The target is the divalent cation tolerance protein CutA from Flavobacteriaceae.

Target sequence: MVLVHIICNSSEQATRIVDFLIEERLMLNALVSDKLLYKQRRNDEKESFEQTLIMGTTKALLFTKINERIQRKFIKNPPLIYAMPIIYMDEKQSKNLRKKTEKA

Starting antibody Fv: VH: EVQLVQSGAEVKKPGASVKVSCKASGYKFNHYDLHWVRQAPGQGLEWIGGISPVFGTAKYRQKFQGRVTMTADTSTSTVYMELSSLRSEDTAVYYCARFYPEDGDDDSDNNDDVWGQGTLVTVSS VL: DVQVTQSPSSLSASVGDRVTITCRSSQSITNMNGINLLSWYLHKPGKAPQLLIYEASSRASGVPDRFSGSGSGTDFTLTISSLQPEDFATYYCMQDYNSRGTFGQGTKVEIK

All structures and binding effects described here are computed predictions, not laboratory measurements.

The first variant combines VH N30E and H31N in CDR-H1, with each chain numbered sequentially. N30 only grazes target T15, while H31 lies against target R16 and D19 and hydrogen bonds to both. The result is predicted to be a poorer binder than the start, which remains the working design. E30 stays peripheral, and N31 touches target T15 and R16 without either hydrogen bond. VH K28 gains a salt bridge to target D19, but VL R100 loses its bridge to target E50. Removing the histidine is the likelier cause, though the substitutions are not separated.

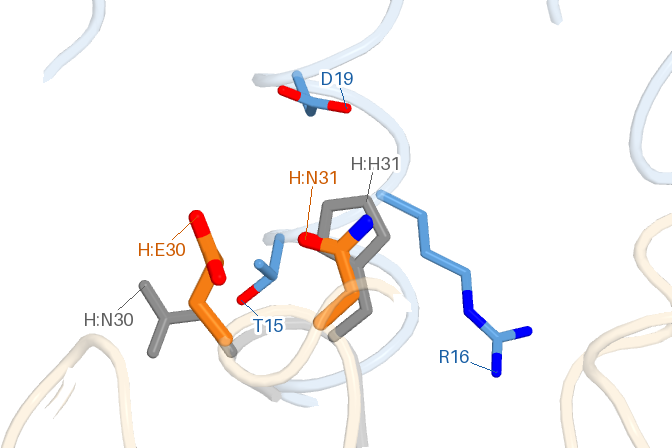
VH H31N and N30E near target T15, R16 and D19, with old side chains gray, new ones orange and target residues blue. Here and below, any dashes link polar atoms that lie close in one sampled model; some don't hold up in repeat predictions, and the text doesn't count them.

Next come VH D106V in CDR-H3 and VL Y97F in CDR-L3. D106 has no lasting contact, while Y97 rests on target F49 and hydrogen bonds to the backbone of S48. With both substitutions, the Fv is predicted to rank above the start, and it becomes the working design. V106 sits against target K73 with a hydrogen bond between their backbones, and VH D107 forms a salt bridge to the same lysine. F97 keeps the aromatic contact but loses the hydrogen bond. Valine may help this acidic loop settle against the target, although the gain belongs to the pair.

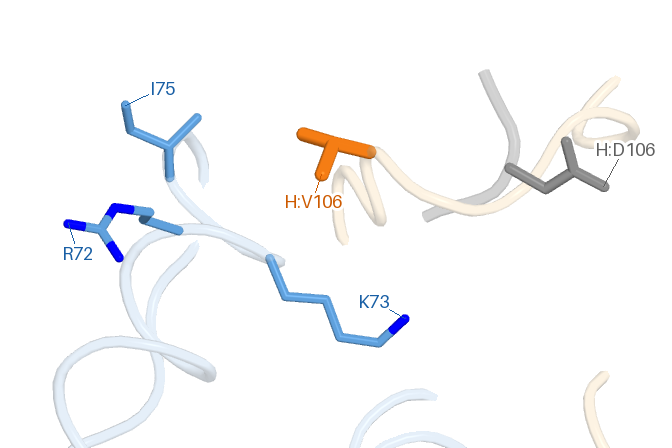
VH D106V near target R72, K73 and I75, with the old binder superimposed on the new pose.

VH E102H and S108Y both fall in CDR-H3, where E102 makes a backbone hydrogen bond to target N77 and S108 has no regular partner. The complex is expected to form more readily, so both are carried forward. H102 preserves the backbone bond, and Y108 leans on target R16, which also gains a hydrogen bond with VH Y32 and contact with VH D103. Aromatic rings suit arginine's flat guanidinium group, so enclosing R16 is a plausible explanation, as is reducing the loop's negative charge.

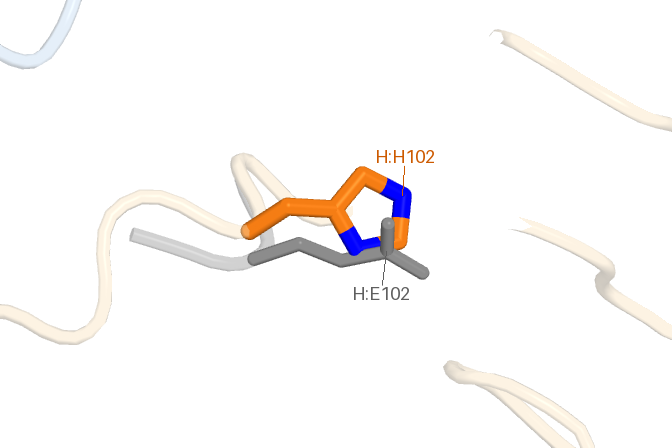
VH E102H, with no target residue near enough to be shown.

VL I35D replaces a CDR-L1 isoleucine that lies across target K76 and N77. With it in place, predicted binding is weaker than for the working design, and isoleucine stays. The aspartate makes a salt bridge to K76 and a hydrogen bond to N77, but VL N31 loses its own bond to N77 and VL N33 no longer rests on target P78. An exposed ion pair probably cannot repay the lost packing and the cost of desolvating a carboxylate.

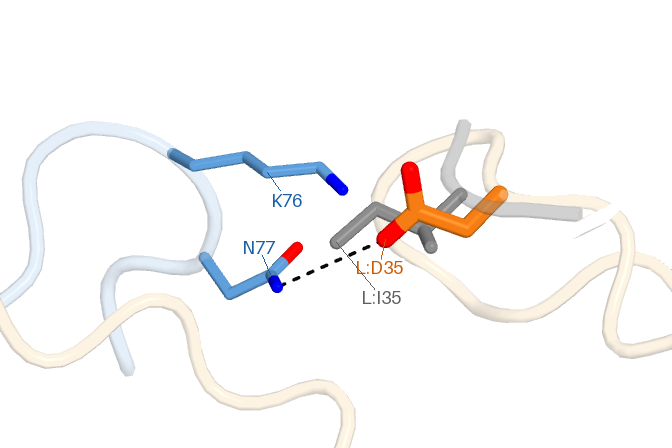
VL I35D beside target K76 and N77.

VH F55R in CDR-H2 is paired with VH G104Q in CDR-H3. F55 covers target S11, T15 and V32, while G104 skims the target from K73 to N77. This variant is predicted to be on par with the working design and is not kept. R55 hydrogen bonds to target S11 and T15 and forms a salt bridge with D34, while Q104 remains marginal. Those gains may be offset as VH Y32 releases target R16 and VH D33 loses a hydrogen bond to target S11.

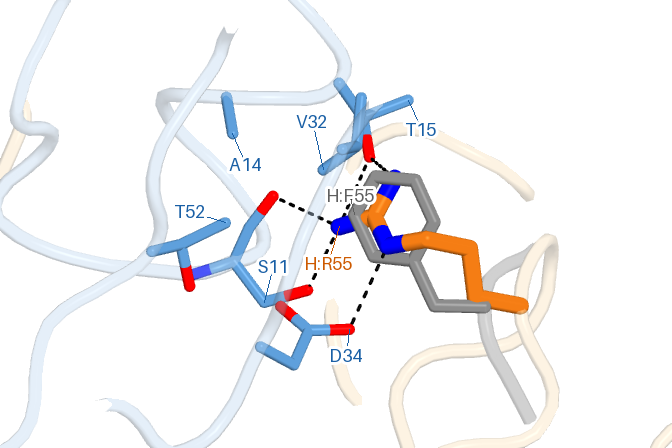
VH F55R among target S11, T15, V32 and D34.

VH A58W enlarges a CDR-H2 residue whose contact is a backbone hydrogen bond to target K35. With tryptophan, the Fv is expected to rank alongside the working design, which keeps alanine. The bond persists and the indole finds no partner, suggesting that this position contributes through its main chain.

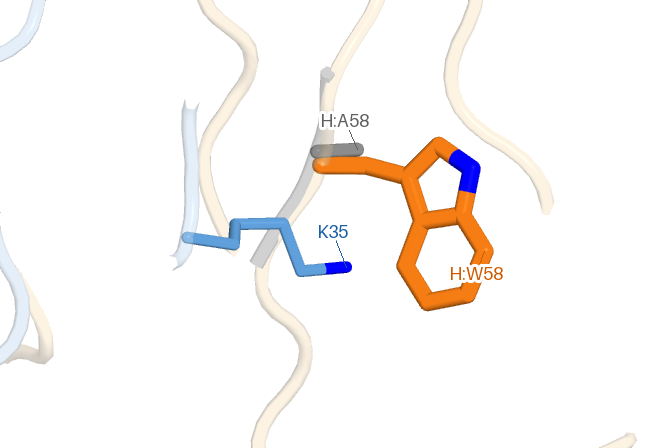
VH A58W next to target K35.

VH P101D alters a CDR-H3 proline that only brushes target E12 and R16. The modelled complex forms about as readily, and proline is retained. D101 gains a salt bridge to R16 but also sits near the negative E12, and VH Y32 loses its hold on R16. The new attraction seems to be cancelled by repulsion and displaced contacts.

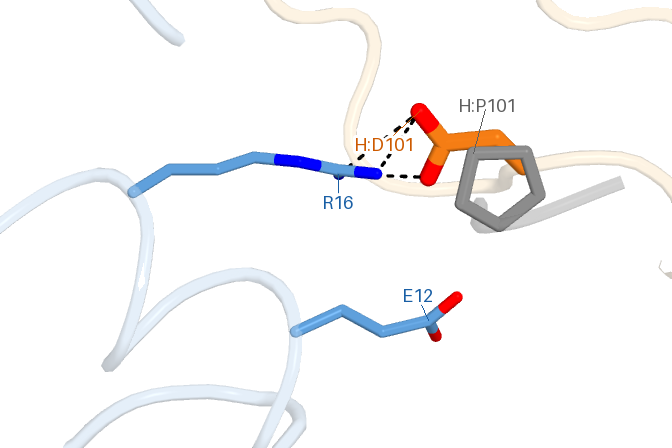
VH P101D with target E12 and R16.

VH F55L puts an aliphatic side chain where the ring meets target S11, T15 and V32. Computed binding is stronger, and leucine joins the working design. L55 keeps those partners and also reaches target D34, while VH N30 gains a backbone hydrogen bond to target T15. This single substitution earns the credit itself. Branched leucine probably fits the patch better than either a flat ring or a long, charged arginine.

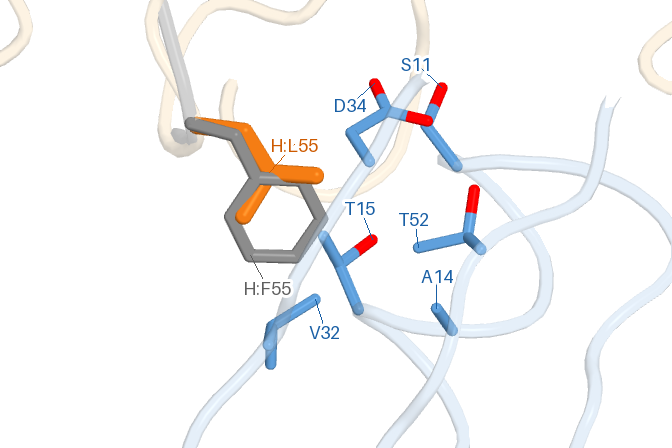
VH F55L among target S11, T15, V32 and D34.

VH H31Q and G104V come together. H31 now touches target T15, R16 and D19, hydrogen bonding to the latter two, while G104 lightly meets target K73, F74 and N77. The prediction is a poorer binder, so neither is kept. Q31 preserves the bond to D19 but loses the backbone bond to R16 and the packing against T15 and D19. V104 adds little, and VH N30 and L55 both let go of target T15. As with asparagine, an amide seems an incomplete replacement for the histidine ring, though valine could also strain CDR-H3.

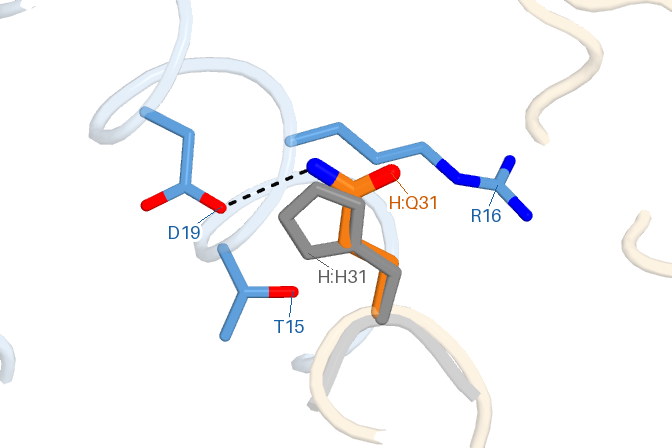
VH H31Q near target T15, R16 and D19.

Another variant joins VH D33K in CDR-H1 with VH T57Y in CDR-H2. D33 hydrogen bonds to target S11 and lies against the like-charged E12, while T57 hydrogen bonds to target D34 and touches K35. The Fv is predicted to rank below the working design and is set aside. K33 retains a backbone bond to E12 but forms no salt bridge, and the bonds to S11 and D34 disappear. Those short polar links apparently matter more than relieving the repulsion, though either substitution could be responsible.

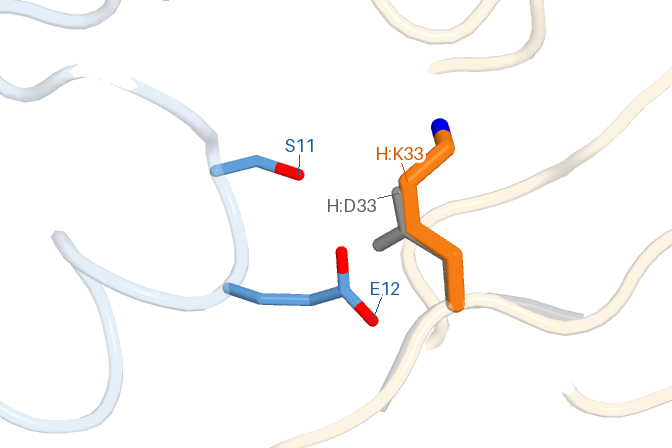
VH D33K beside target S11 and E12.

VH D105Y in CDR-H3 accompanies VL M32V in CDR-L1. D105 contacts target K73 and F74, forming a salt bridge with the lysine, and M32 nestles against target Y38 and F49. The complex is expected to form less readily, leaving the working design unchanged. Y105 extends to target R16 but gives up the salt bridge. V32 still meets both aromatic residues and adds a backbone hydrogen bond to target R42. The lost charge pair may be to blame, or valine may fit the rings less closely than flexible methionine.

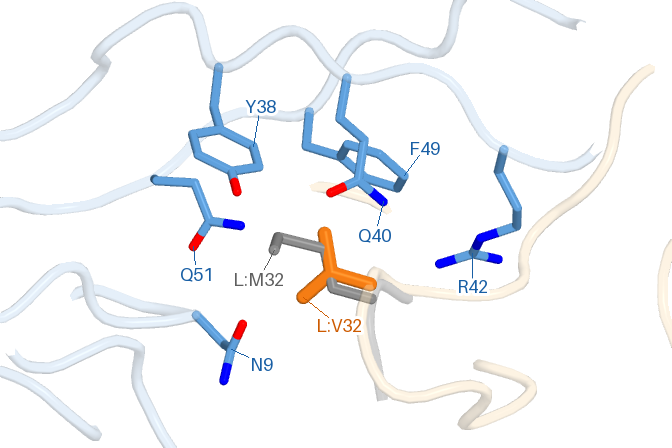
VL M32V near target Y38, R42 and F49.

VH Y100R changes a CDR-H3 tyrosine that scarcely reaches target K76. Predicted binding is about the same, and tyrosine stays. The arginine makes no persistent contact, so this position probably contributes little directly.

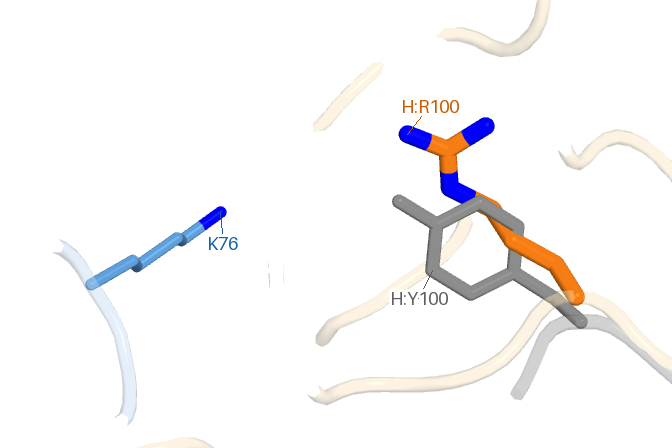
VH Y100R with target K76.

VH Y108P and VL I35R replace the tyrosine on target R16 and the isoleucine on target K76 and N77. Together they give a poorer predicted binder and are dropped. P108 loses touch with the target, and R16 also loses its hydrogen bond with VH Y32 and its packing with VH D103. VL R35 brings a positive charge close to target K76. Both changes plausibly hurt, and the similar outcome with aspartate suggests that VL position 35 prefers nonpolar packing to either charge.

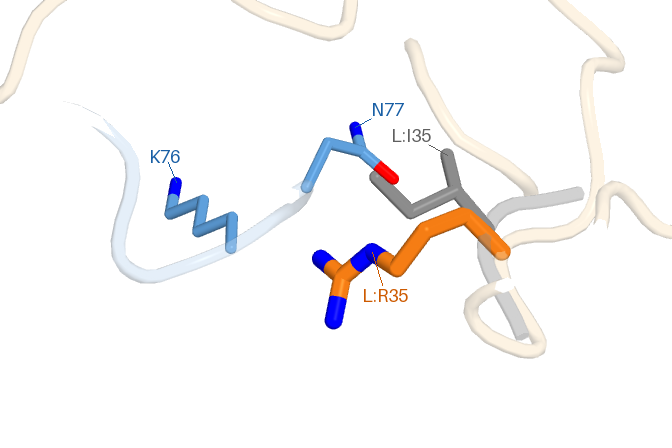
VL I35R beside target K76 and N77.

VH Y100D puts an acid in place of the tyrosine at the fringe of target K76. This Fv is predicted to rank alongside the working design and is not adopted. D100 does not engage the lysine, and contacts elsewhere are both gained and lost. Tolerance of either charge fits a side chain with little role at the interface.

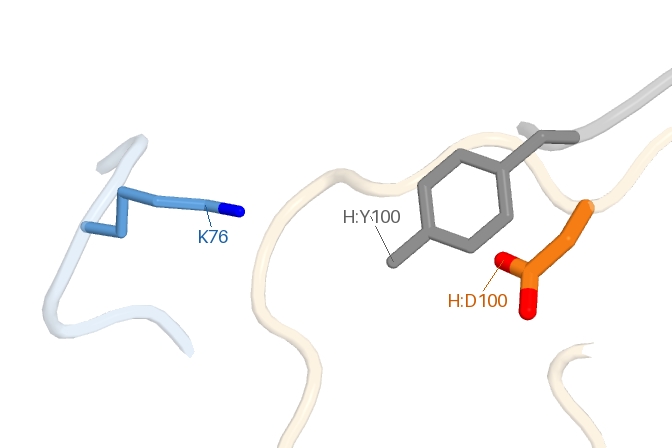
VH Y100D with target K76.

The best design overall carries VH F55L, E102H, D106V and S108Y with VL Y97F. It is predicted to bind far better than the start, and its interface is modelled with confidence.

Final sequence: VH: EVQLVQSGAEVKKPGASVKVSCKASGYKFNHYDLHWVRQAPGQGLEWIGGISPVLGTAKYRQKFQGRVTMTADTSTSTVYMELSSLRSEDTAVYYCARFYPHDGDVDYDNNDDVWGQGTLVTVSS VL: DVQVTQSPSSLSASVGDRVTITCRSSQSITNMNGINLLSWYLHKPGKAPQLLIYEASSRASGVPDRFSGSGSGTDFTLTISSLQPEDFATYYCMQDFNSRGTFGQGTKVEIK

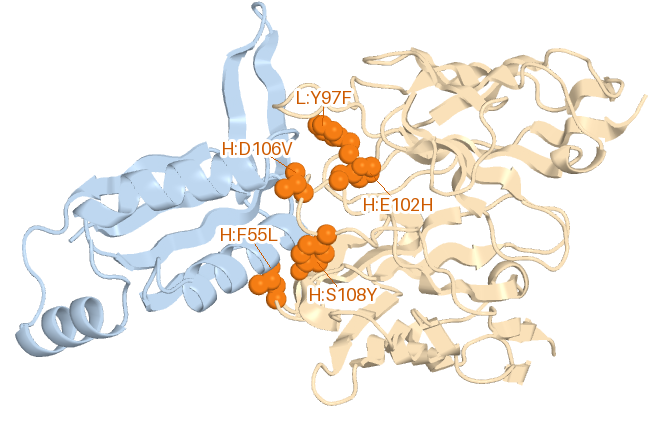
The whole final complex, with the target pale blue, the binder pale orange and side chains that differ from the start as orange spheres.

For this target, the predictions favor a binder that surrounds R16, using rings at VH H31, Y32 and Y108 and a carboxylate at VH D103. Target K73 is best met by the acids VH D105 and D107, with V106 between them pairing with its backbone. Nonpolar side chains suit the other patches: leucine at VH 55 by target T15 and V32, isoleucine at VL 35 across target K76 and N77, and VL M32 and F97 around target F49. Short polar residues at VH 33 and 57 maintain hydrogen bonds to target S11 and D34, while VH K59 and VL R100 pair with target E50, and VL E55 with target K76.

The preferences at VH 55 and VL 35 are the firmest, since single substitutions support them. The predictions argue against a charge at VL 35 and, less certainly, against replacing VH H31, D105 or Y108 or enlarging VH 33 and 57. The changes tried at VH 58, 100 and 101 offer no predicted gain, and neither does a new salt bridge that displaces existing contacts.